# Side-chain swaps in a nanobody against a DUF982 protein

The target was a DUF982 domain-containing protein from the Rhizobium/Agrobacterium group.

Target sequence: MTKGTEKEYRIISQAVQAWYRFYGDDWDDEASSFLCSAAIKLYNGGCRSTEDLATTLIGTYVGLAATRVYARSSVTLH

Starting nanobody, numbered sequentially along its chain: EVQLVESGGGLVQPGRSLTLSCAASGFTSRILSMGWYRQAPGKQRELVAAIISTITLYADSVKGRFTISRDNAKNSIYLQMNSLRPEDTALYYCAAEDIRTGEEYWGQGTQVTVSS

In silico complex, binder last:
């Protein structure tokens, strides 16, 4: 049926999970929303494997503290 | 441990609307994503809609007709199903995924039947 949408969902979910496992942080609403949005943008831009997406998120958003700052900055651009 | 309970299924005529609800209980603080799946007899279970934090995703077959939403205060998600068609007939399951372990939690399912 719509296997592309389920694949997209799995890749994004697994990449964000990998980020949390790598940094060992507790879940944070603002950071999670930001990471999901970033993952979708990367996926749409051509980053279509879980491994590549996870590696990119981990390398770009280094830890919860920095990611929380990015999330808050993103909200203020409205 | 997370427990999911679906409700809102039923028999409806084509073109009508139905709202499904899924209430989560237990240790819900680490749920990254929740979603709706459906399975018609003899077919594979398929993703219908999912919400990952604040981002929503839909199967192409339901885009424009179905809307998923989340109420964090009630630990619940909803599926608003408009313009229902006979091919939407299925057992609808709520599912959730733990952010750290990837463990999947599933409800028992709620039947939606679209028929004249």
């Amino acid at each position: 049926m719509t296997k592309g949408t389920e694949k997209e969902y799995r890749i994004i979910s697994q990449a964000v999970q990998a980020w949390y496992r790598f940094y060992g942080d507790d879940w944070d609403d603002e950071a999670s929303s930001f990471l999901c949005s970033a993952a979708i943008k990367l996926y749409n831009g051509g980053c279509r494997s879980t491994e590549d997406l996870a590696t990119t998120l981990i390398g770009t958003y280094v830890g919860l503290a920095a990611t929380r700052v990015y999330a808050r900055s993103s909200v203020t651009l409205h | 441990e997370v427990q999911l309970v679906e409700s809102g299924g039923g028999l409806v005529q084509p073109g009508r609307s139905l709202t499904l609800s899924c209430a989560a209980s237990g240790f819900t603080s680490r749920i990254l994503s929740m979603g709706w799946y459906r399975q018609a007899p003899g077919k594979q279970r398929e993703l219908v809609a999912a919400i990952i934090s604040t981002i929503t995703l839909y199967a192409d077959s339901v885009k424009g007709r179905f809307t998923i939403s989340r109420d964090n205060a009630k630990n619940s998600i909803y599926l608003q199903m408009n313009s229902l068609r006979p091919e939407d007939t299925a057992l609808y399951y709520c599912a959730a995924e733990d952010i750290r372990t990837g463990e999947e939690y599933w409800g028992q399912g709620t039947q939606v039947t679209v028929s004249s």

All structures and outcomes described here were computed from models of the binding interface, and none was measured.

## CDR2 and its neighbouring loops

The first candidate combined I55→L in the nanobody's CDR2 loop with R100→G in CDR3. Neither original residue had known partners, because the starting design could not be placed reliably on the target. The pair was predicted to bind more weakly. Its placement was also uncertain, so no contact explained the loss, and the starting design remained the parent sequence.

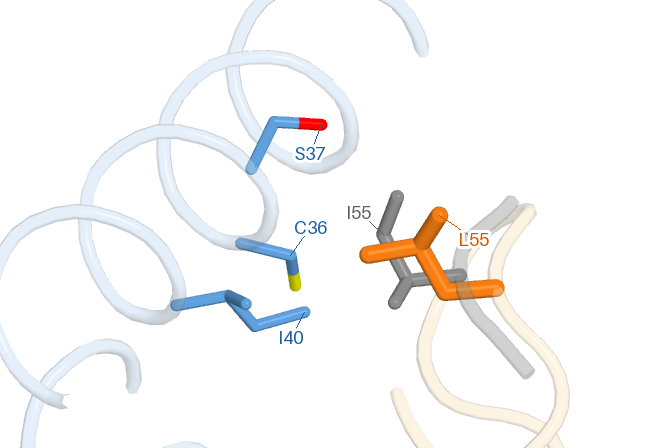
Binder swap I55→L, with the old side chain in gray, the new one in orange and target C36, S37 and I40 in blue. Throughout, dashed lines are the polar contacts of just the one model drawn; the description keeps to bonds found in a majority of the models.

The swap T54→Q put a longer polar side chain at another CDR2 position without assigned contacts. Predicted binding was essentially unchanged. The complex remained ill defined, and the swap was not kept.

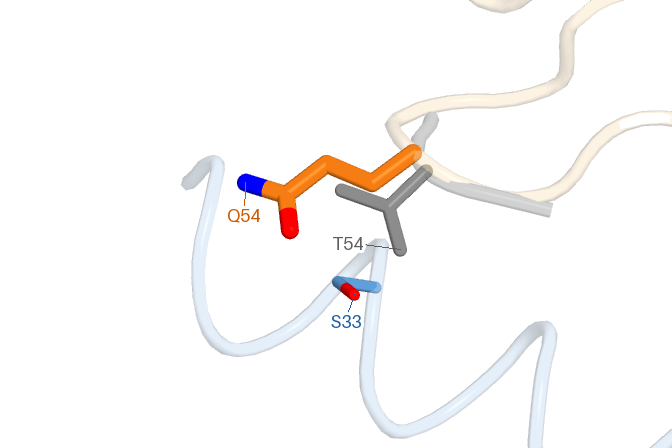
Binder swap T54→Q beside target S33.

Next, L32→W in CDR1 and S53→K in CDR2 added bulk and a positive charge, again where the original partners were unknown. This candidate was predicted to bind more weakly. Without a dependable model of the complex, the loss could not be traced to either swap.

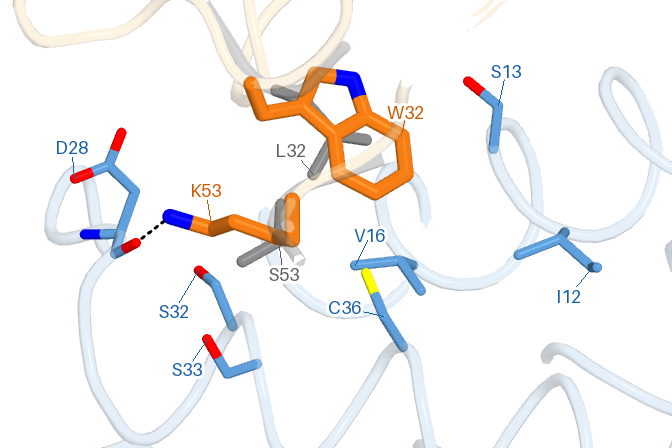
Binder swaps L32→W and S53→K, with target residues including S13, V16, D28 and S32.

With I52→R, a hydrophobic CDR2 residue whose contacts were unresolved became long and charged. The prediction was for weaker binding. Burying a charge may have been costly, although the uncertain placement left this a conjecture.

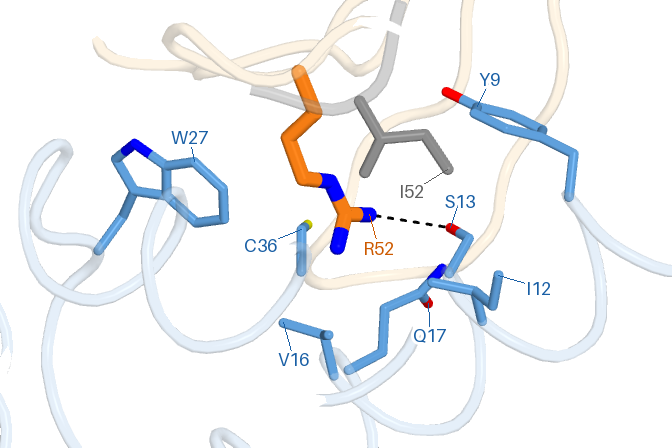
Binder swap I52→R, with target residues including Y9, I12, S13 and C36.

R100→G was then tried alone, removing an arginine side chain that had no established partner. The candidate was predicted to bind about as tightly as the parent sequence and was set aside. G100 only grazed target R21. This neutral result suggested that I55→L, alone or in combination, had caused the first candidate's loss.

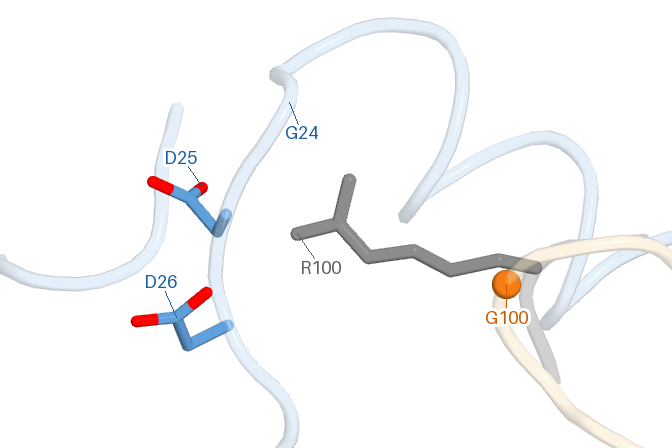
Binder swap R100→G beside target G24, D25 and D26.

The following candidate added a methyl group in CDR2 through S53→T and reversed a charge in CDR3 through E97→R. Neither old residue had contacts that could be trusted. It was predicted to bind more tightly and became the parent sequence. The nanobody now had a defined position, with T53 resting against target W27 and S32, and R97 lying against target S13 and hydrogen-bonding to it. Better packing and a new polar contact could both have helped, but their contributions were not separated.

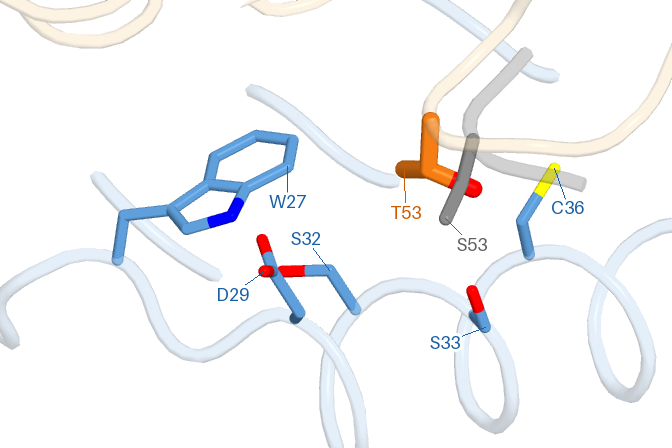
Binder swap S53→T among target W27, D29, S32, S33 and C36.

## Contacts around the target helices and W27

In the new parent sequence, I55 lay against target C36 and I40. Replacing it with a small polar residue, I55→S, left predicted binding about the same, and the swap was not adopted. Serine only brushed target C36, S37 and I40, which implied that close hydrophobic packing here contributed little.

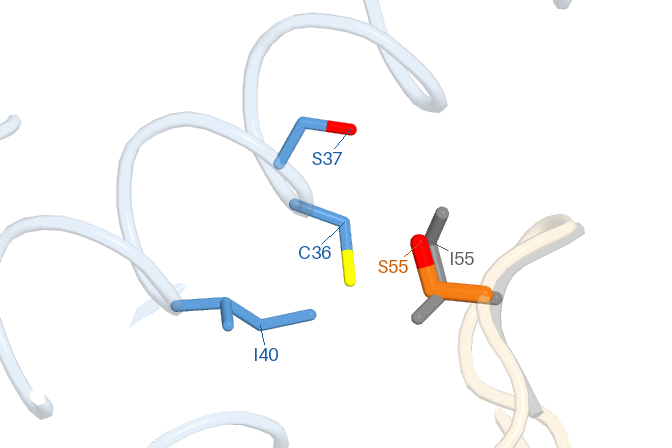
Binder swap I55→S beside target C36, S37 and I40.

R30→A shortened a CDR1 residue that leaned on target W27, while A59→S altered a CDR2 residue in glancing contact with target T5. The candidate was predicted to bind neither more tightly nor more weakly, so the parent sequence stood. A30 still reached W27, S59 still skimmed T5, and T53 gained a hydrogen bond to target S33. In this combination, a methyl group appeared sufficient at position 30.

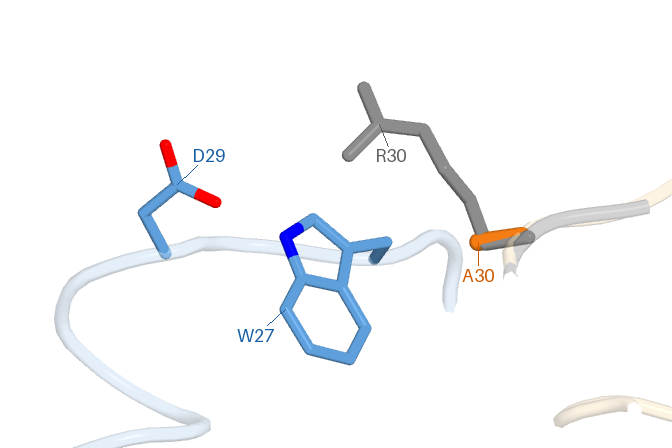
Binder swap R30→A beside target W27 and D29.

In CDR3, R100→L changed a residue whose backbone hydrogen-bonded to target Q17. Weaker binding was predicted. Leucine preserved that bond, and binder D60 gained contact with target M1, but the hydrogen bond between binder S33 and target S13 disappeared. The local contacts did not explain the loss, which may have reflected a shift of the wider interface.

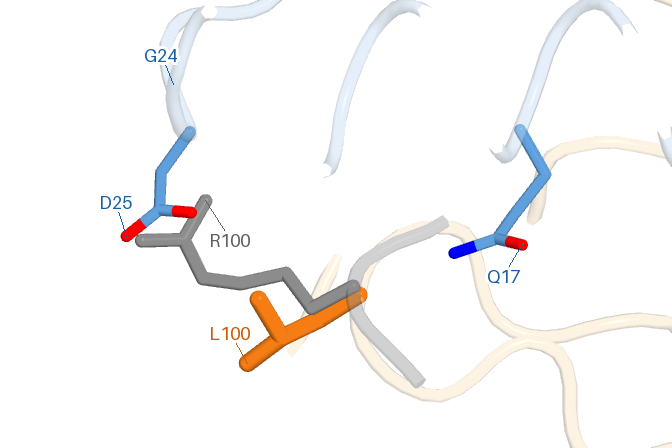
Binder swap R100→L with target Q17, G24 and D25.

Two CDR2 swaps came together in T53→G and I55→L. The threonine had touched target W27 and S32, and the isoleucine target C36 and I40. This candidate was predicted to bind more weakly. G53 scarcely reached C36, L55 retained only I40, and binder S33, I52 and R97 each lost an interaction with target S13. Glycine may have loosened the loop, but leucine at position 55 had appeared in a weaker candidate before, so either could have been responsible.

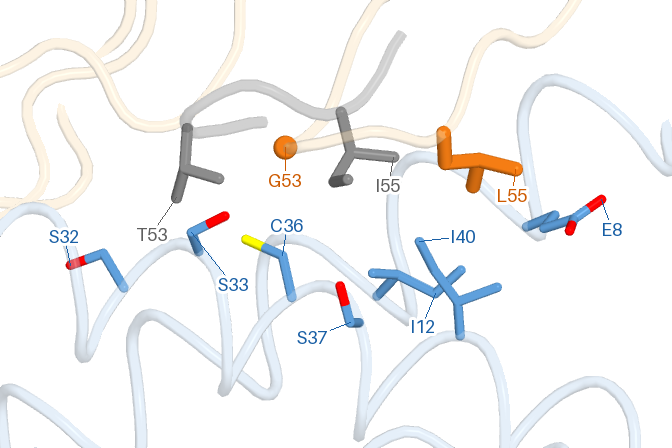
Binder swaps T53→G and I55→L, with target residues including S32, S33, C36 and I40.

T53→V removed the hydroxyl from the residue against target W27 and S32, and the accompanying R97→S shortened the side chain bonded to target S13. Predicted binding held steady, and neither swap was carried forward. V53 fitted against target S32, S33 and C36, whereas S97 made only slight contact with target Q17. Hydrogen bonds from binder S33, T54 and the I99 backbone were also lost. Valine shares threonine's branched shape, and its packing may have offset these losses.

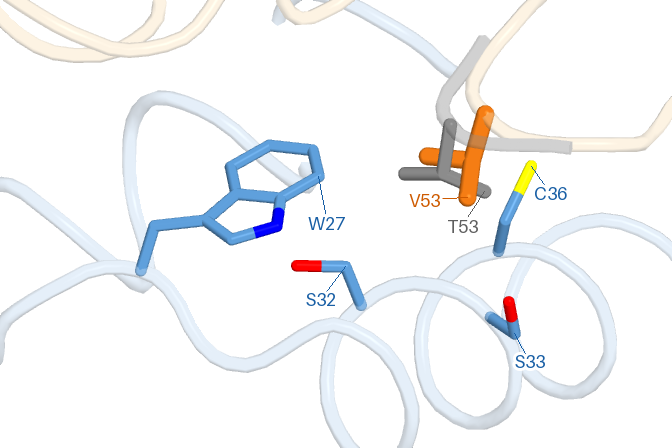
Binder swap T53→V among target W27, S32, S33 and C36.

R30→G removed the whole side chain that CDR1 position 30 had laid against target W27. The resulting nanobody was predicted to bind more weakly. Glycine made no lasting contact, binder S33 lost its bond to target S13, and binder Y37 left target E6, although the T101 backbone gained a bond to target R21. Since alanine had been tolerated, the likely need was for some side chain to meet W27 or to limit the loop's flexibility.

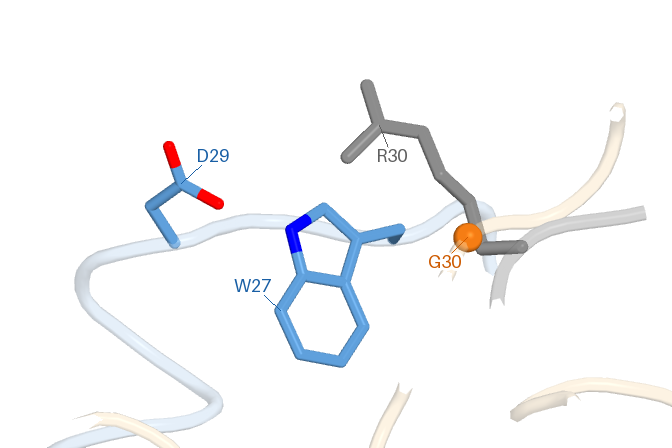
Binder swap R30→G beside target W27 and D29.

I52 sat among target Y9, I12, S13 and C36, and I52→L moved its branch point without changing its size. The leucine candidate was predicted to bind more weakly. It no longer reached I12, both binder S33 and R97 lost their hydrogen bonds to target S13, and binder Y37 parted from target E6. This site between the helices seemed to select for shape as well as hydrophobicity, which would also fit the earlier result with arginine.

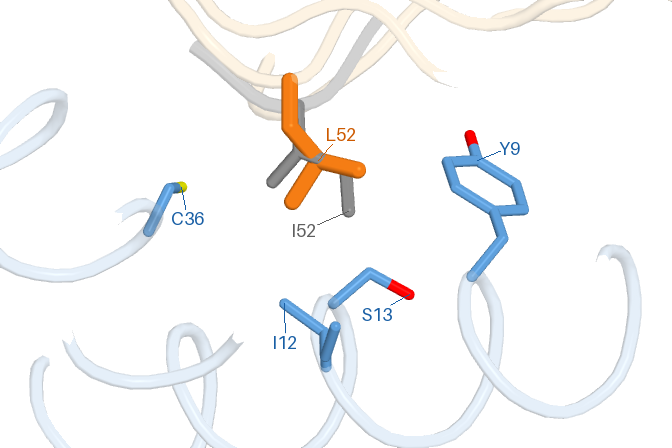
Binder swap I52→L among target Y9, I12, S13 and C36.

## CDR3 and the helix from target S13 to R21

The swaps I99→H and G102→K were made together. I99 had rested on target Y20 and W27, with its backbone bonded to target Q17, while G102 had only grazed Q17. Tighter binding was predicted, and this candidate became the parent sequence.

H99 kept both aromatic partners, and K102 reached target R21, probably using the hydrocarbon part of its side chain, since both residues are positively charged. Target Q17 now met binder R97 and the D98 backbone but lost binder L32. Meanwhile, T53 traded target W27 for target S33, and I52 drew away from target S13. With so much rearranged, this comparison alone could not credit either swap.

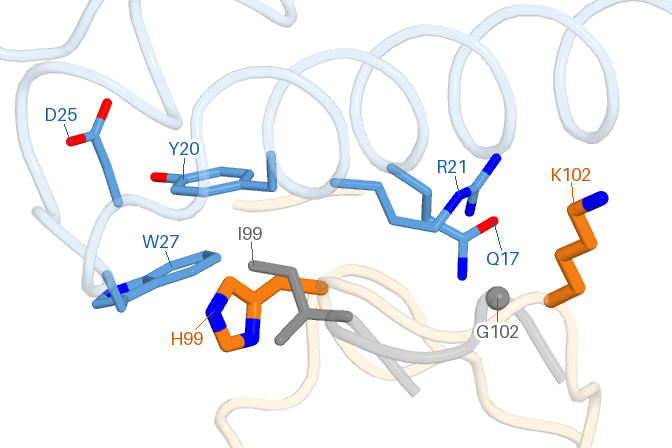
Binder swaps I99→H and G102→K with target Q17, Y20, R21, D25 and W27.

T53→S and R97→E restored two starting residues, replacing a threonine against target S32 and S33 and an arginine against target Q17. The candidate was predicted to bind more weakly. This was despite a salt bridge from E97 to target R10, a hydrogen bond from E97 to target S13, and new contacts elsewhere. S53 retained only target S32, binder S33 lost its bond to S13, and binder Y37 left target E6. An attractive charge pair apparently could not make up for those losses.

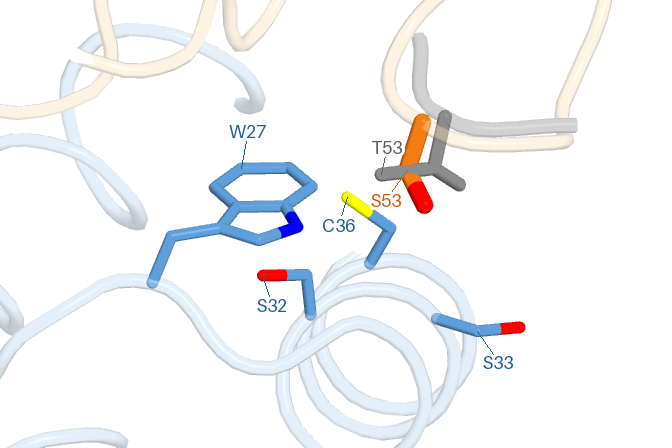
Binder swap T53→S among target W27, S32, S33 and C36.

## Around the target aromatics Y9, Y20 and W27

L32→Y enlarged a CDR1 residue nestled against target S13, V16 and W27, and A50→L enlarged a CDR2 residue against target Y9. Together they were predicted to bind far more weakly, and the nanobody could no longer be positioned with confidence. Crowding was a plausible cause, consistent with the earlier loss when tryptophan occupied position 32, although none of these enlargements was tested alone.

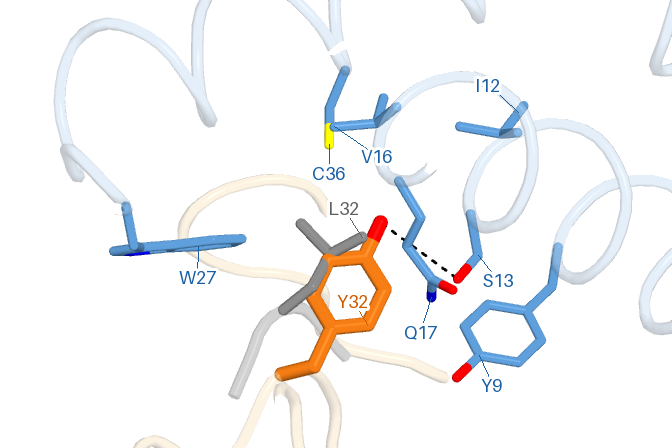
Binder swap L32→Y, with target residues including Y9, S13, V16 and W27.

H99→I returned isoleucine to the position against target Y20 and W27 while leaving K102 in place. This candidate was predicted to bind more tightly and took over as the parent sequence. I99 touched the same two rings, perhaps suiting their nonpolar faces better than histidine had. Binder L32 regained target Q17, I52 regained target S13, and R100 bonded to the backbone of target Y20, while Y37 lost target E6 and T53 lost target S33. The gain from the earlier double swap could now be assigned to G102→K, which had evidently carried an unfavorable histidine along with it.

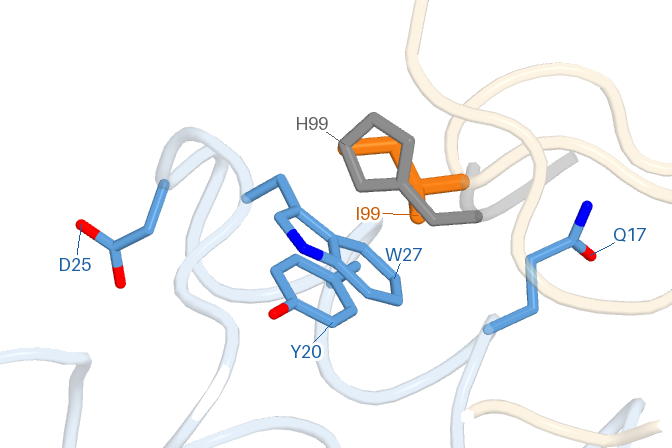
Binder swap H99→I with target Q17, Y20, D25 and W27.

R30→I was paired with I51→D in CDR2. In this parent sequence, R30 lay on target W27 and formed a salt bridge with target D29, while I51 hardly touched target Y9. The pair was predicted to bind far more weakly, and no reliable complex emerged. Isoleucine could not supply the salt bridge, but the earlier tolerance of alanine cast suspicion on I51→D. Position 51 often faces a nanobody's core, where a charge could disturb the loop, though this was not tested separately.

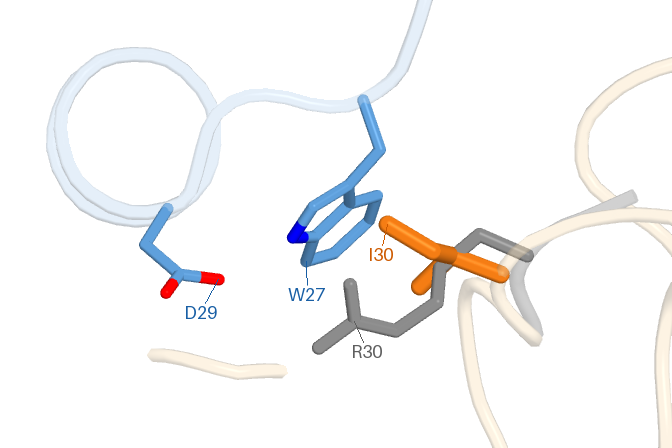
Binder swap R30→I, overlaid on the earlier design's placement beside target W27 and D29.

## The interface as a whole

The best design carried S53→T, E97→R and G102→K. It was predicted to bind far more tightly than the starting nanobody, with moderate confidence in the modelled interface.

Final sequence: EVQLVESGGGLVQPGRSLTLSCAASGFTSRILSMGWYRQAPGKQRELVAAIITTITLYADSVKGRFTISRDNAKNSIYLQMNSLRPEDTALYYCAARDIRTKEEYWGQGTQVTVSS

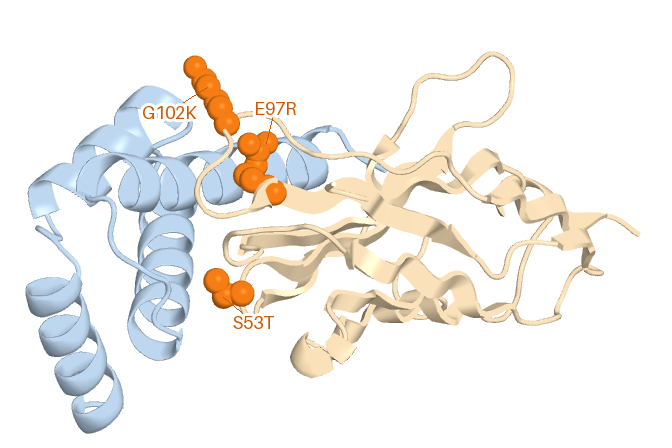
The whole final complex, with the target in pale blue, the binder in pale orange and side chains that differ from the start as orange spheres.

The predictions favor a close hydrophobic fit against the target's helices. Binder L47, A50, I52 and L57 gathered around target Y9, while binder L32 met target V16, Q17 and W27. Isoleucine was preferred at position 52, and the results supported keeping leucine at 32 and alanine at 50. Binder S33 hydrogen-bonded to target Y9 and S13, and loss of the S13 bond often, though not always, accompanied weaker predicted binding.

Around this centre, the predictions favor isoleucine at 99 against target Y20 and W27, lysine at 102 beside target R21, and arginine over leucine at 100, where it could bond to the target backbone at Y20, G24 and D25. They also favor a small branched residue at 53 together with arginine at 97, although valine and serine served about equally well as a pair. Position 55 tolerated serine, and position 30 tolerated alanine.

The changes to avoid, on these predictions, are glycine at 30, leucine or arginine at 52, histidine at 99 and leucine at 100. Paired swaps also argue, less directly, against extra bulk at 32 and 50, a charge at 51, glycine at 53 and leucine at 55.